# Substitutions in a minibinder against a bacterial HEPN domain-containing protein

Target, a bacterial HEPN domain-containing protein: MGDLICYQGRVKSKTLTWLELAKNDLEFAKEILENKKRPHYAAHFCHQAVEKLFKAVIQEKTNDIPLRTHNFKLLCQQAKINIPEERMKWLLSLSPHYIGTKYPEDVFKLYKQYSQRFTETLYKQTKEFFEWLKTSYLK

Starting binder: PDFDLPEILLQLLMYLQGMQADPVDSDKGGPASADNEDRYYRLIQILMMLILMLMKMENKNDQ

Modelled complex:
Amino acid sequence: MGDLICYQGRVKSKTLTWLELAKNDLEFAKEILENKKRPHYAAHFCHQAVEKLFKAVIQEKTNDIPLRTHNFKLLCQQAKINIPEERMKWLLSLSPHYIGTKYPEDVFKLYKQYSQRFTETLYKQTKEFFEWLKTSYLK
Amino acid sequence: PDFDLPEILLQLLMYLQGMQADPVDSDKGGPASADNEDRYYRLIQILMMLILMLMKMENKNDQ
Repeated sequence: MGDLICYQGRVKSKTLTWLELAKNDLEFAKEILENKKRPHYAAHFCHQAVEKLFKAVIQEKTNDIPLRTHNFKLLCQQAKINIPEERMKWLLSLSPHYIGTKYPEDVFKLYKQYSQRFTETLYKQTKEFFEWLKTSYLK
Repeated sequence: PDFDLPEILLQLLMYLQGMQADPVDSDKGGPASADNEDRYYRLIQILMMLILMLMKMENKNDQ
């Protein structure tokens, strides 16, 4: 856990909290992926990393409390940002990888739907989107 | 039967993160709410570190 951004006096305290949580989820996804045994969890934390990054953007750009939702369209609307169409298409393809509302026995079976290679590709795409969103709106 | 401890802890982690959206802000307000929020994030960090440690042990046993 490090302070990846040393930026005095401009970023709201809650923004930094959300940003740190987002970075932690992304790093956790990478570690799970490198373990190679449970790629469906790596995909889940990719989703969570981006979700929390949107909440950091909402906190920074508005006085609103981030909606408690996993719906990326709603989070984009609340953040009042414009996302290029191709990036939005990718973002919406990330939605099915949230698995936190599934019963445990169903989650256990999901590994069969995720290859290591597919999930490595997903992580790389997630990291690219993450960095784009962060640098675009959280300077 | 063998336990898949990292699997169980990952499911616990997801459950706890789901609770963070609700319980931390739900009914407190004031100074105690900020203190509870800090303790919650610390708990999440400890759980993540435990899971990562167990995964490293799995990696070594597979080598």

All structures and binding outcomes here were predicted by computation, and none was measured in an assay.

## 1. Binder positions 7 and 11

The first variant had phenylalanine in place of Glu7 and methionine in place of Gln11. Both original residues, on helix 1, hydrogen-bonded to target Tyr41. Predicted affinity after these substitutions was essentially unchanged, and the starting design remained the current lead.

Both new side chains reached target Val107 and Phe108, while their backbones hydrogen-bonded to target Tyr41. The added nonpolar contact may have only offset the polar groups removed.

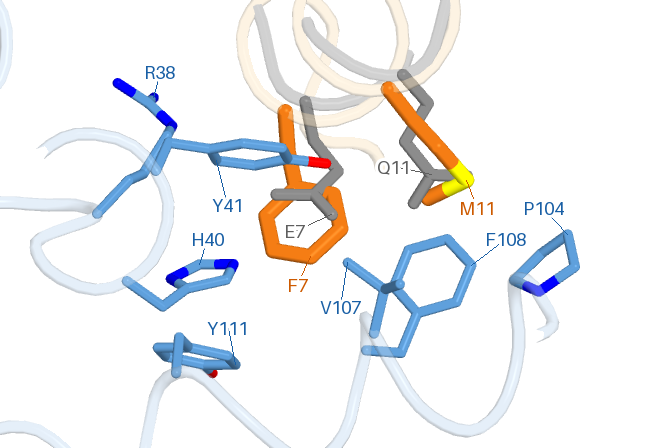
Phenylalanine in place of Glu7 and methionine in place of Gln11, with old side chains gray, new ones orange, and target residues including Tyr41, Val107 and Phe108 blue. Only one of the repeated predictions is pictured each time, with dashes for its possible hydrogen bonds; the text follows the consensus of the predictions, so the two can differ.

## 2. Binder positions 14 and 58

Tyrosine went in place of Met14, which lay against target Tyr41, His44 and Ile99. On helix 2, methionine went in place of Glu58, which formed a salt bridge with target Arg38. The modelled consequence was greatly weakened binding.

Tyr14 hydrogen-bonded to the target backbone from Ile99 to Thr101, Met58 found no lasting partner, and the binder shifted. Either the bulkier ring or the lost salt bridge could have been responsible.

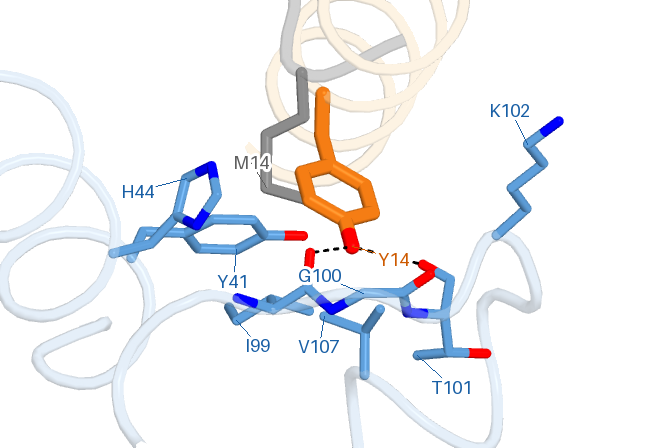
Tyrosine in place of Met14, with target Tyr41, His44, Ile99, Gly100 and Thr101.

## 3. Binder positions 37 and 45

This variant had glutamine in place of Glu37 and histidine in place of Gln45, helix 2 residues without consistent target contacts. When these entered the current lead, predicted binding held steady, and neither was kept.

The new residues also stayed clear of the target, which probably explained the tolerance.

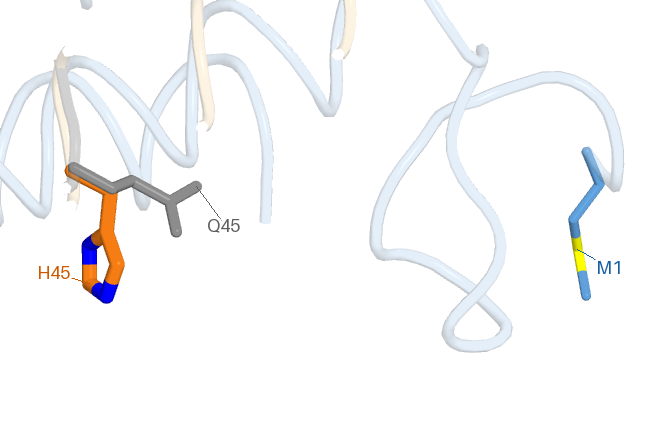
Histidine in place of Gln45, with target Met1.

## 4. Binder positions 13 and 52

Tryptophan went in place of Leu13, which touched target Phe28 and Phe45, and tyrosine in place of Leu52, which touched target Phe28 and Glu31. Computed affinity afterward was sharply reduced.

Both new residues lost target Phe28, and the binder moved on the target. Large rings may have fitted poorly where the leucines had nestled around that phenylalanine.

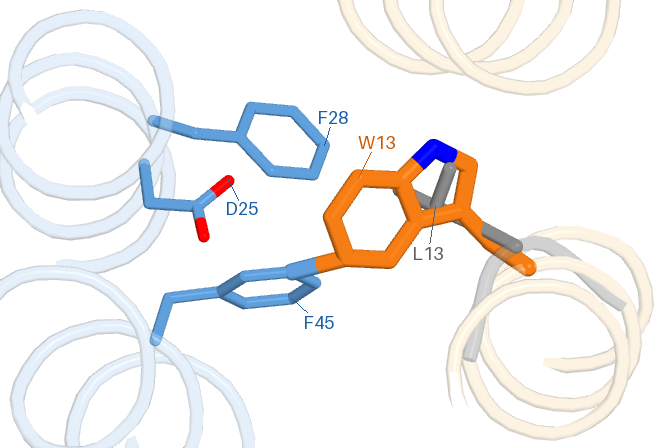
Tryptophan in place of Leu13, with target Asp25, Phe28 and Phe45.

## 5. Binder positions 23 and 55

Alanine went in place of Pro23, a helix 1 residue with no regular target partner, and leucine in place of Met55, which rested on target Ile32 and Asn35. The predicted consequence was strengthened binding, and this variant became the current lead.

Leu55 kept both neighbors. Ala23 stayed off the target, but nearby binder residues Gln20, Ala21 and Val24 gained contacts with target Leu21, Trp18 and Thr17, respectively. Proline disrupts helical hydrogen bonding, so its removal may have let this stretch settle, although neither substitution was tested alone.

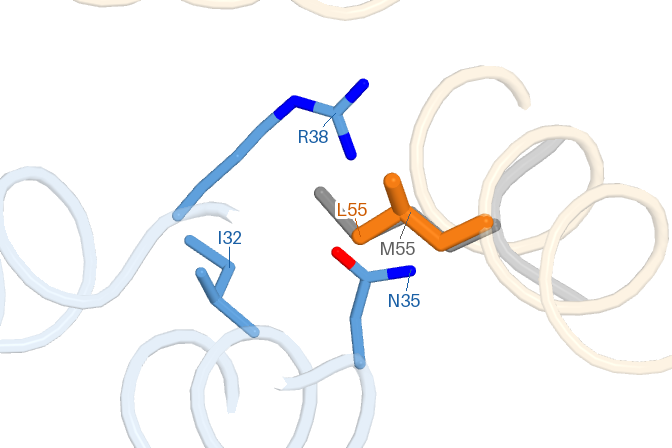
Leucine in place of Met55, with target Ile32, Asn35 and Arg38.

## 6. Binder positions 41 and 52

Arginine went in place of binder Tyr41, which now hydrogen-bonded from helix 2 to target Glu20 and Asn24 and touched Leu21. Asparagine went in place of Leu52, beside target Phe28 and Glu31. When both entered the current lead, modelled binding declined.

Arg41 retained only target Leu21, and Asn52 only target Phe28. The lost hydrogen bonds or a polar amide against an aromatic ring could have contributed.

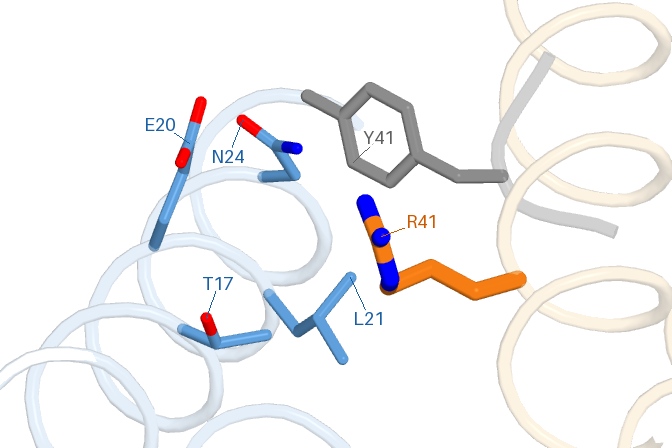
Arginine in place of binder Tyr41, with target Thr17, Glu20, Leu21 and Asn24.

## 7. Binder positions 7 and 41

Histidine went in place of Glu7, which contacted target Tyr41 and Phe108, and serine in place of binder Tyr41, which contacted target Glu20, Leu21 and Asn24. Expected affinity after the pair was about the same, and the current lead stood.

His7 hydrogen-bonded to target Tyr41 and the Pro104 backbone and lay against Val107 and Phe108, while Ser41 lost touch with the target. Either a gain balanced a loss, or the binder's tyrosine mattered less than its contacts suggested.

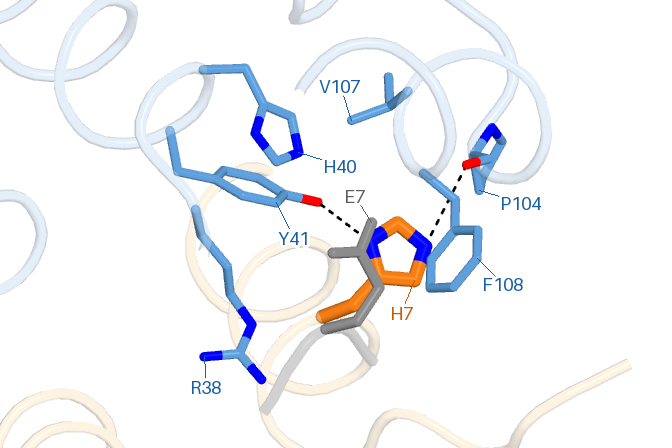
Histidine in place of Glu7, with target Tyr41, Pro104, Val107 and Phe108.

## 8. Binder positions 24 and 41

This variant had serine in place of Val24, which sat on target Thr17 and Trp18, and lysine in place of binder Tyr41, the partner of target Glu20, Leu21 and Asn24. The computed consequence was weakened binding.

Lys41 formed a salt bridge with target Glu20, but Ser24 disengaged, and its neighbors lost target Lys14, Trp18 and Ile65. Since variant 7 had tolerated losing the tyrosine, the missing valine was a plausible cause, though a positive charge at position 41 was also suspect.

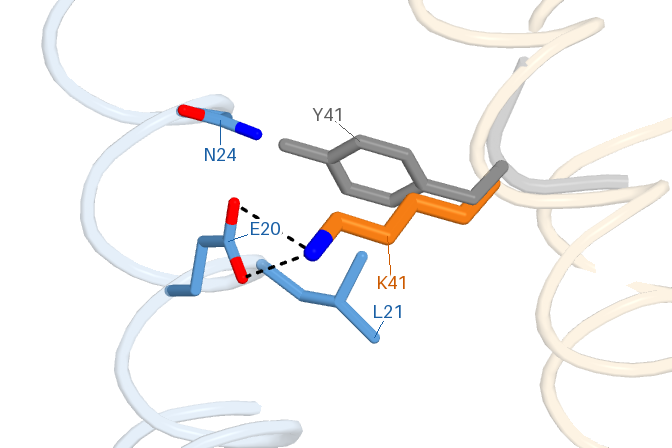
Lysine in place of binder Tyr41, with target Glu20, Leu21 and Asn24.

## 9. Binder positions 7 and 48

Phenylalanine went in place of Glu7, next to target Tyr41 and Phe108, and arginine in place of Met48, which touched target Phe28 from helix 2. When these were introduced, predicted binding improved, and the variant became the current lead.

Phe7 covered target Pro104, Val107 and Phe108. Arg48 kept target Phe28 while adding a salt bridge to Glu31 and a hydrogen bond to the Asn24 backbone. Arginine's long stem and charged tip seemed suited to a ring beside an acid. Phe7 had brought no net gain in variant 1, but its context differed, so the credit could not be divided.

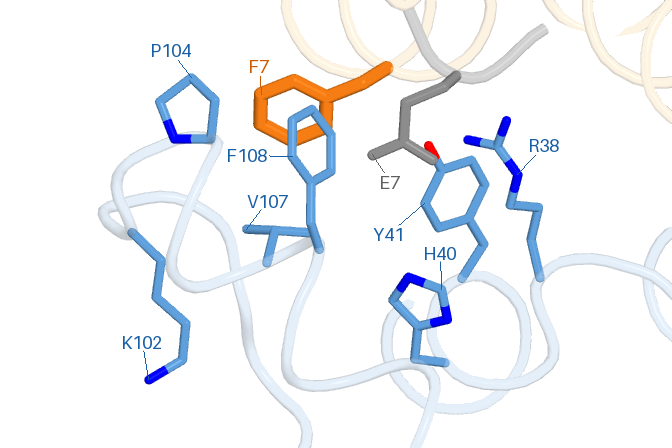
Phenylalanine in place of Glu7, with target Tyr41, Pro104, Val107 and Phe108.

## 10. Binder positions 3 and 24

Alanine went in place of Phe3, a loop residue without a stable target contact, and isoleucine in place of Val24, which contacted target Lys14, Thr17 and Trp18. Modelled affinity afterward was effectively unchanged, and neither was kept.

Ala3 remained free, and Ile24 kept the valine's partners, suggesting that either branched nonpolar residue could serve.

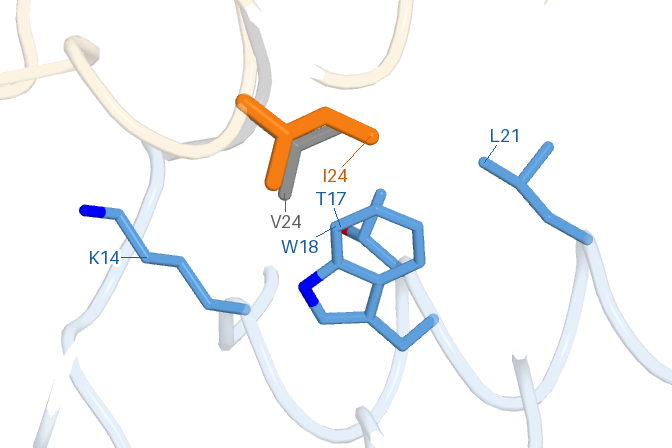
Isoleucine in place of Val24, with target Lys14, Thr17, Trp18 and Leu21.

## 11. Binder positions 3 and 21

Alanine in place of the unengaged Phe3 was paired with glutamine in place of Ala21, which touched target Trp18. The predicted consequence was preserved binding, and the current lead was retained.

Gln21 kept target Trp18, reached Lys52 and hydrogen-bonded to Lys55. Such polar contacts compete with water, which may be why they added little.

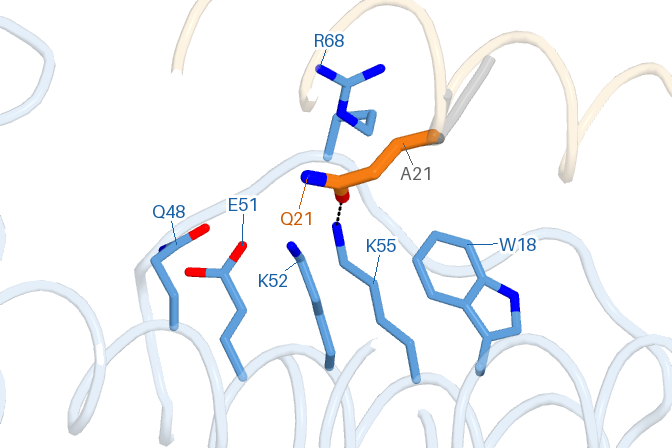
Glutamine in place of Ala21, with target Trp18, Lys52 and Lys55.

## 12. Binder positions 14 and 58

Leucine went in place of Met14, now against target His44 and Gly100, and tyrosine in place of Glu58, which engaged target Lys37 and Arg38. When both entered the current lead, computed binding declined steeply.

Leu14 touched target His44 and Phe45 but not Gly100, and Tyr58 only grazed target Arg38. The lost salt bridge and leucine's shorter, branched shape were both plausible causes.

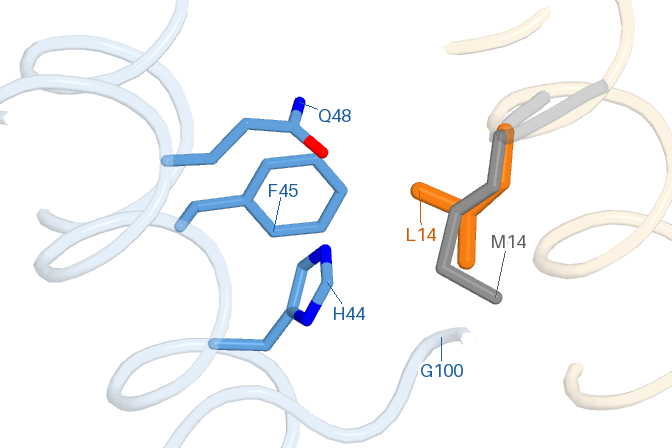
Leucine in place of Met14, with target His44, Phe45, Gln48 and Gly100.

## 13. Binder positions 7 and 10

This variant had isoleucine in place of Phe7, which covered target Pro104, Val107 and Phe108, and glycine in place of Leu10, which lay on target Tyr41 and Phe45. Predicted affinity after these substitutions was reduced.

Ile7 lost target Pro104 but stayed well engaged, whereas Gly10 scarcely reached target Tyr41. Glycine probably left a gap and loosened the helix, although its effect was not isolated.

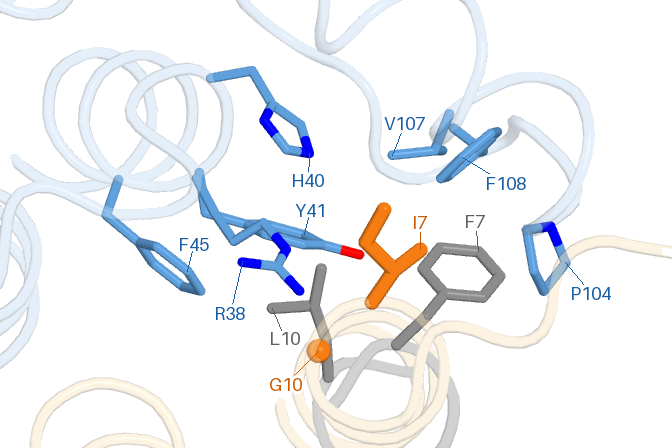
Isoleucine in place of Phe7 and glycine in place of Leu10, with target Tyr41, Phe45, Pro104 and Phe108.

## 14. Binder positions 52 and 58

Methionine went in place of Leu52, which touched target Phe28, Glu31 and Ile32, and glutamine in place of Glu58, the partner of target Lys37 and Arg38. The expected consequence was weakened binding.

Met52 lost target Ile32, and Gln58 only brushed target Arg38. Because glutamine is close to glutamate in size, the missing charge was a likely factor, though Met52 may have contributed.

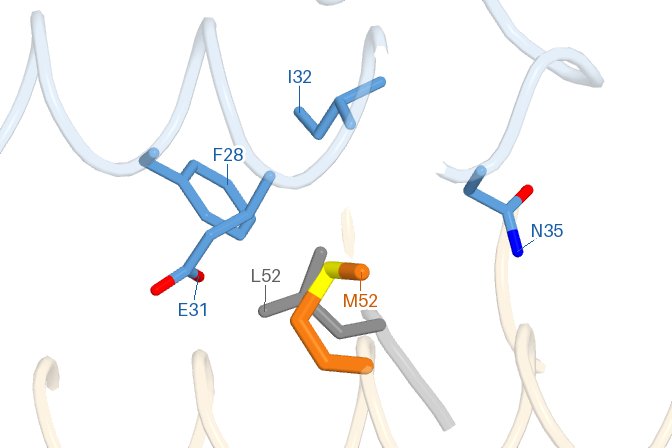
Methionine in place of Leu52, with target Phe28, Glu31, Ile32 and Asn35.

## 15. Binder positions 14 and 58

Serine went in place of Met14, which reached target His44 and Gly100, and arginine in place of Glu58, which paired with target Arg38. When these entered the current lead, modelled binding fell sharply.

Ser14 hardly met target His44, and Arg58 brought a positive charge close to target Arg38. Lost packing and charge repulsion may have acted together.

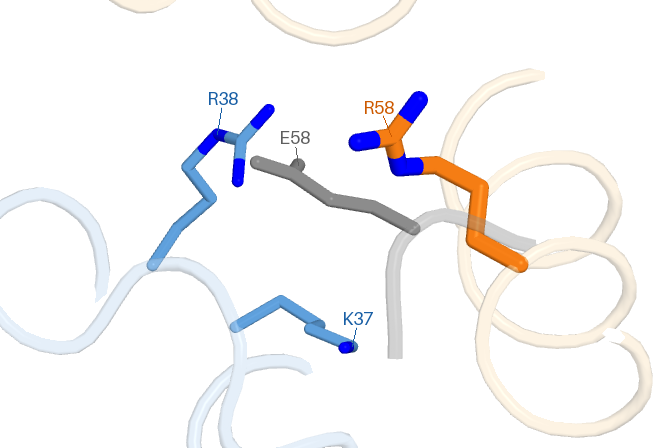
Arginine in place of Glu58, with target Lys37 and Arg38.

## 16. Binder positions 2 and 4

In the N-terminal loop, tyrosine went in place of Asp2, which had no persistent target contact, and glycine in place of Asp4, which formed a salt bridge with target Arg38 and touched Phe108. Computed affinity afterward was about the same, and neither was kept.

Gly4 disengaged, while the Tyr2 backbone hydrogen-bonded to target Arg38. That bond may have compensated, or the loop's salt bridge may have been worth little.

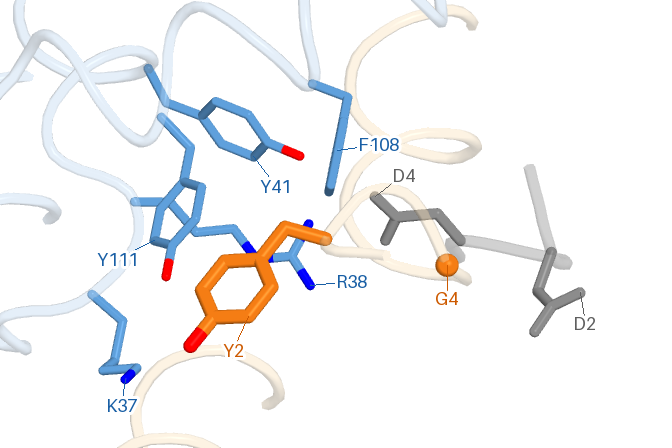
Glycine in place of Asp4 and tyrosine in place of Asp2, with target Lys37, Arg38 and Phe108.

## The final design

Variant 9 was the best overall, with a confidently modelled interface and far stronger predicted binding than the start. It carried phenylalanine in place of Glu7, alanine in place of Pro23, arginine in place of Met48 and leucine in place of Met55.

Final binder: PDFDLPFILLQLLMYLQGMQADAVDSDKGGPASADNEDRYYRLIQILRMLILMLLKMENKNDQ

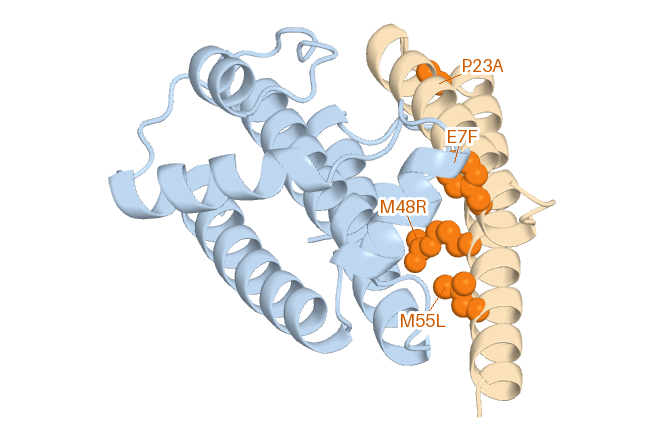
The whole final complex, with the target pale blue, the binder pale orange, and side chains that differ from the start as orange spheres.

## What the predictions favored

Substitutions came in pairs, so preferences at single positions remained inferences. On helix 1, the predictions favored a nonpolar face: a ring at position 7 against target Pro104, Val107 and Phe108, leucines at 10 and 13 against target Tyr41, Phe45 and Phe28, and flexible methionine at 14 by target His44. Farther along, they favored alanine over proline at 23, and valine or isoleucine at 24 against target Thr17 and Trp18.

On helix 2, they favored arginine at 48 beside target Phe28 and Glu31, leucines at 52 and 55 around target Ile32, and glutamate at 58 facing target Lys37 and Arg38. Binder positions 2, 3, 4, 21, 37 and 45 tolerated the substitutions tried.

The changes to avoid were large rings at binder positions 13 and 52, glycine at 10, small polar residues at 24 and 52, and possibly a positive charge at 41. Every variant lacking Glu58 had weaker predicted binding, and the loss was large whenever Met14 was replaced as well.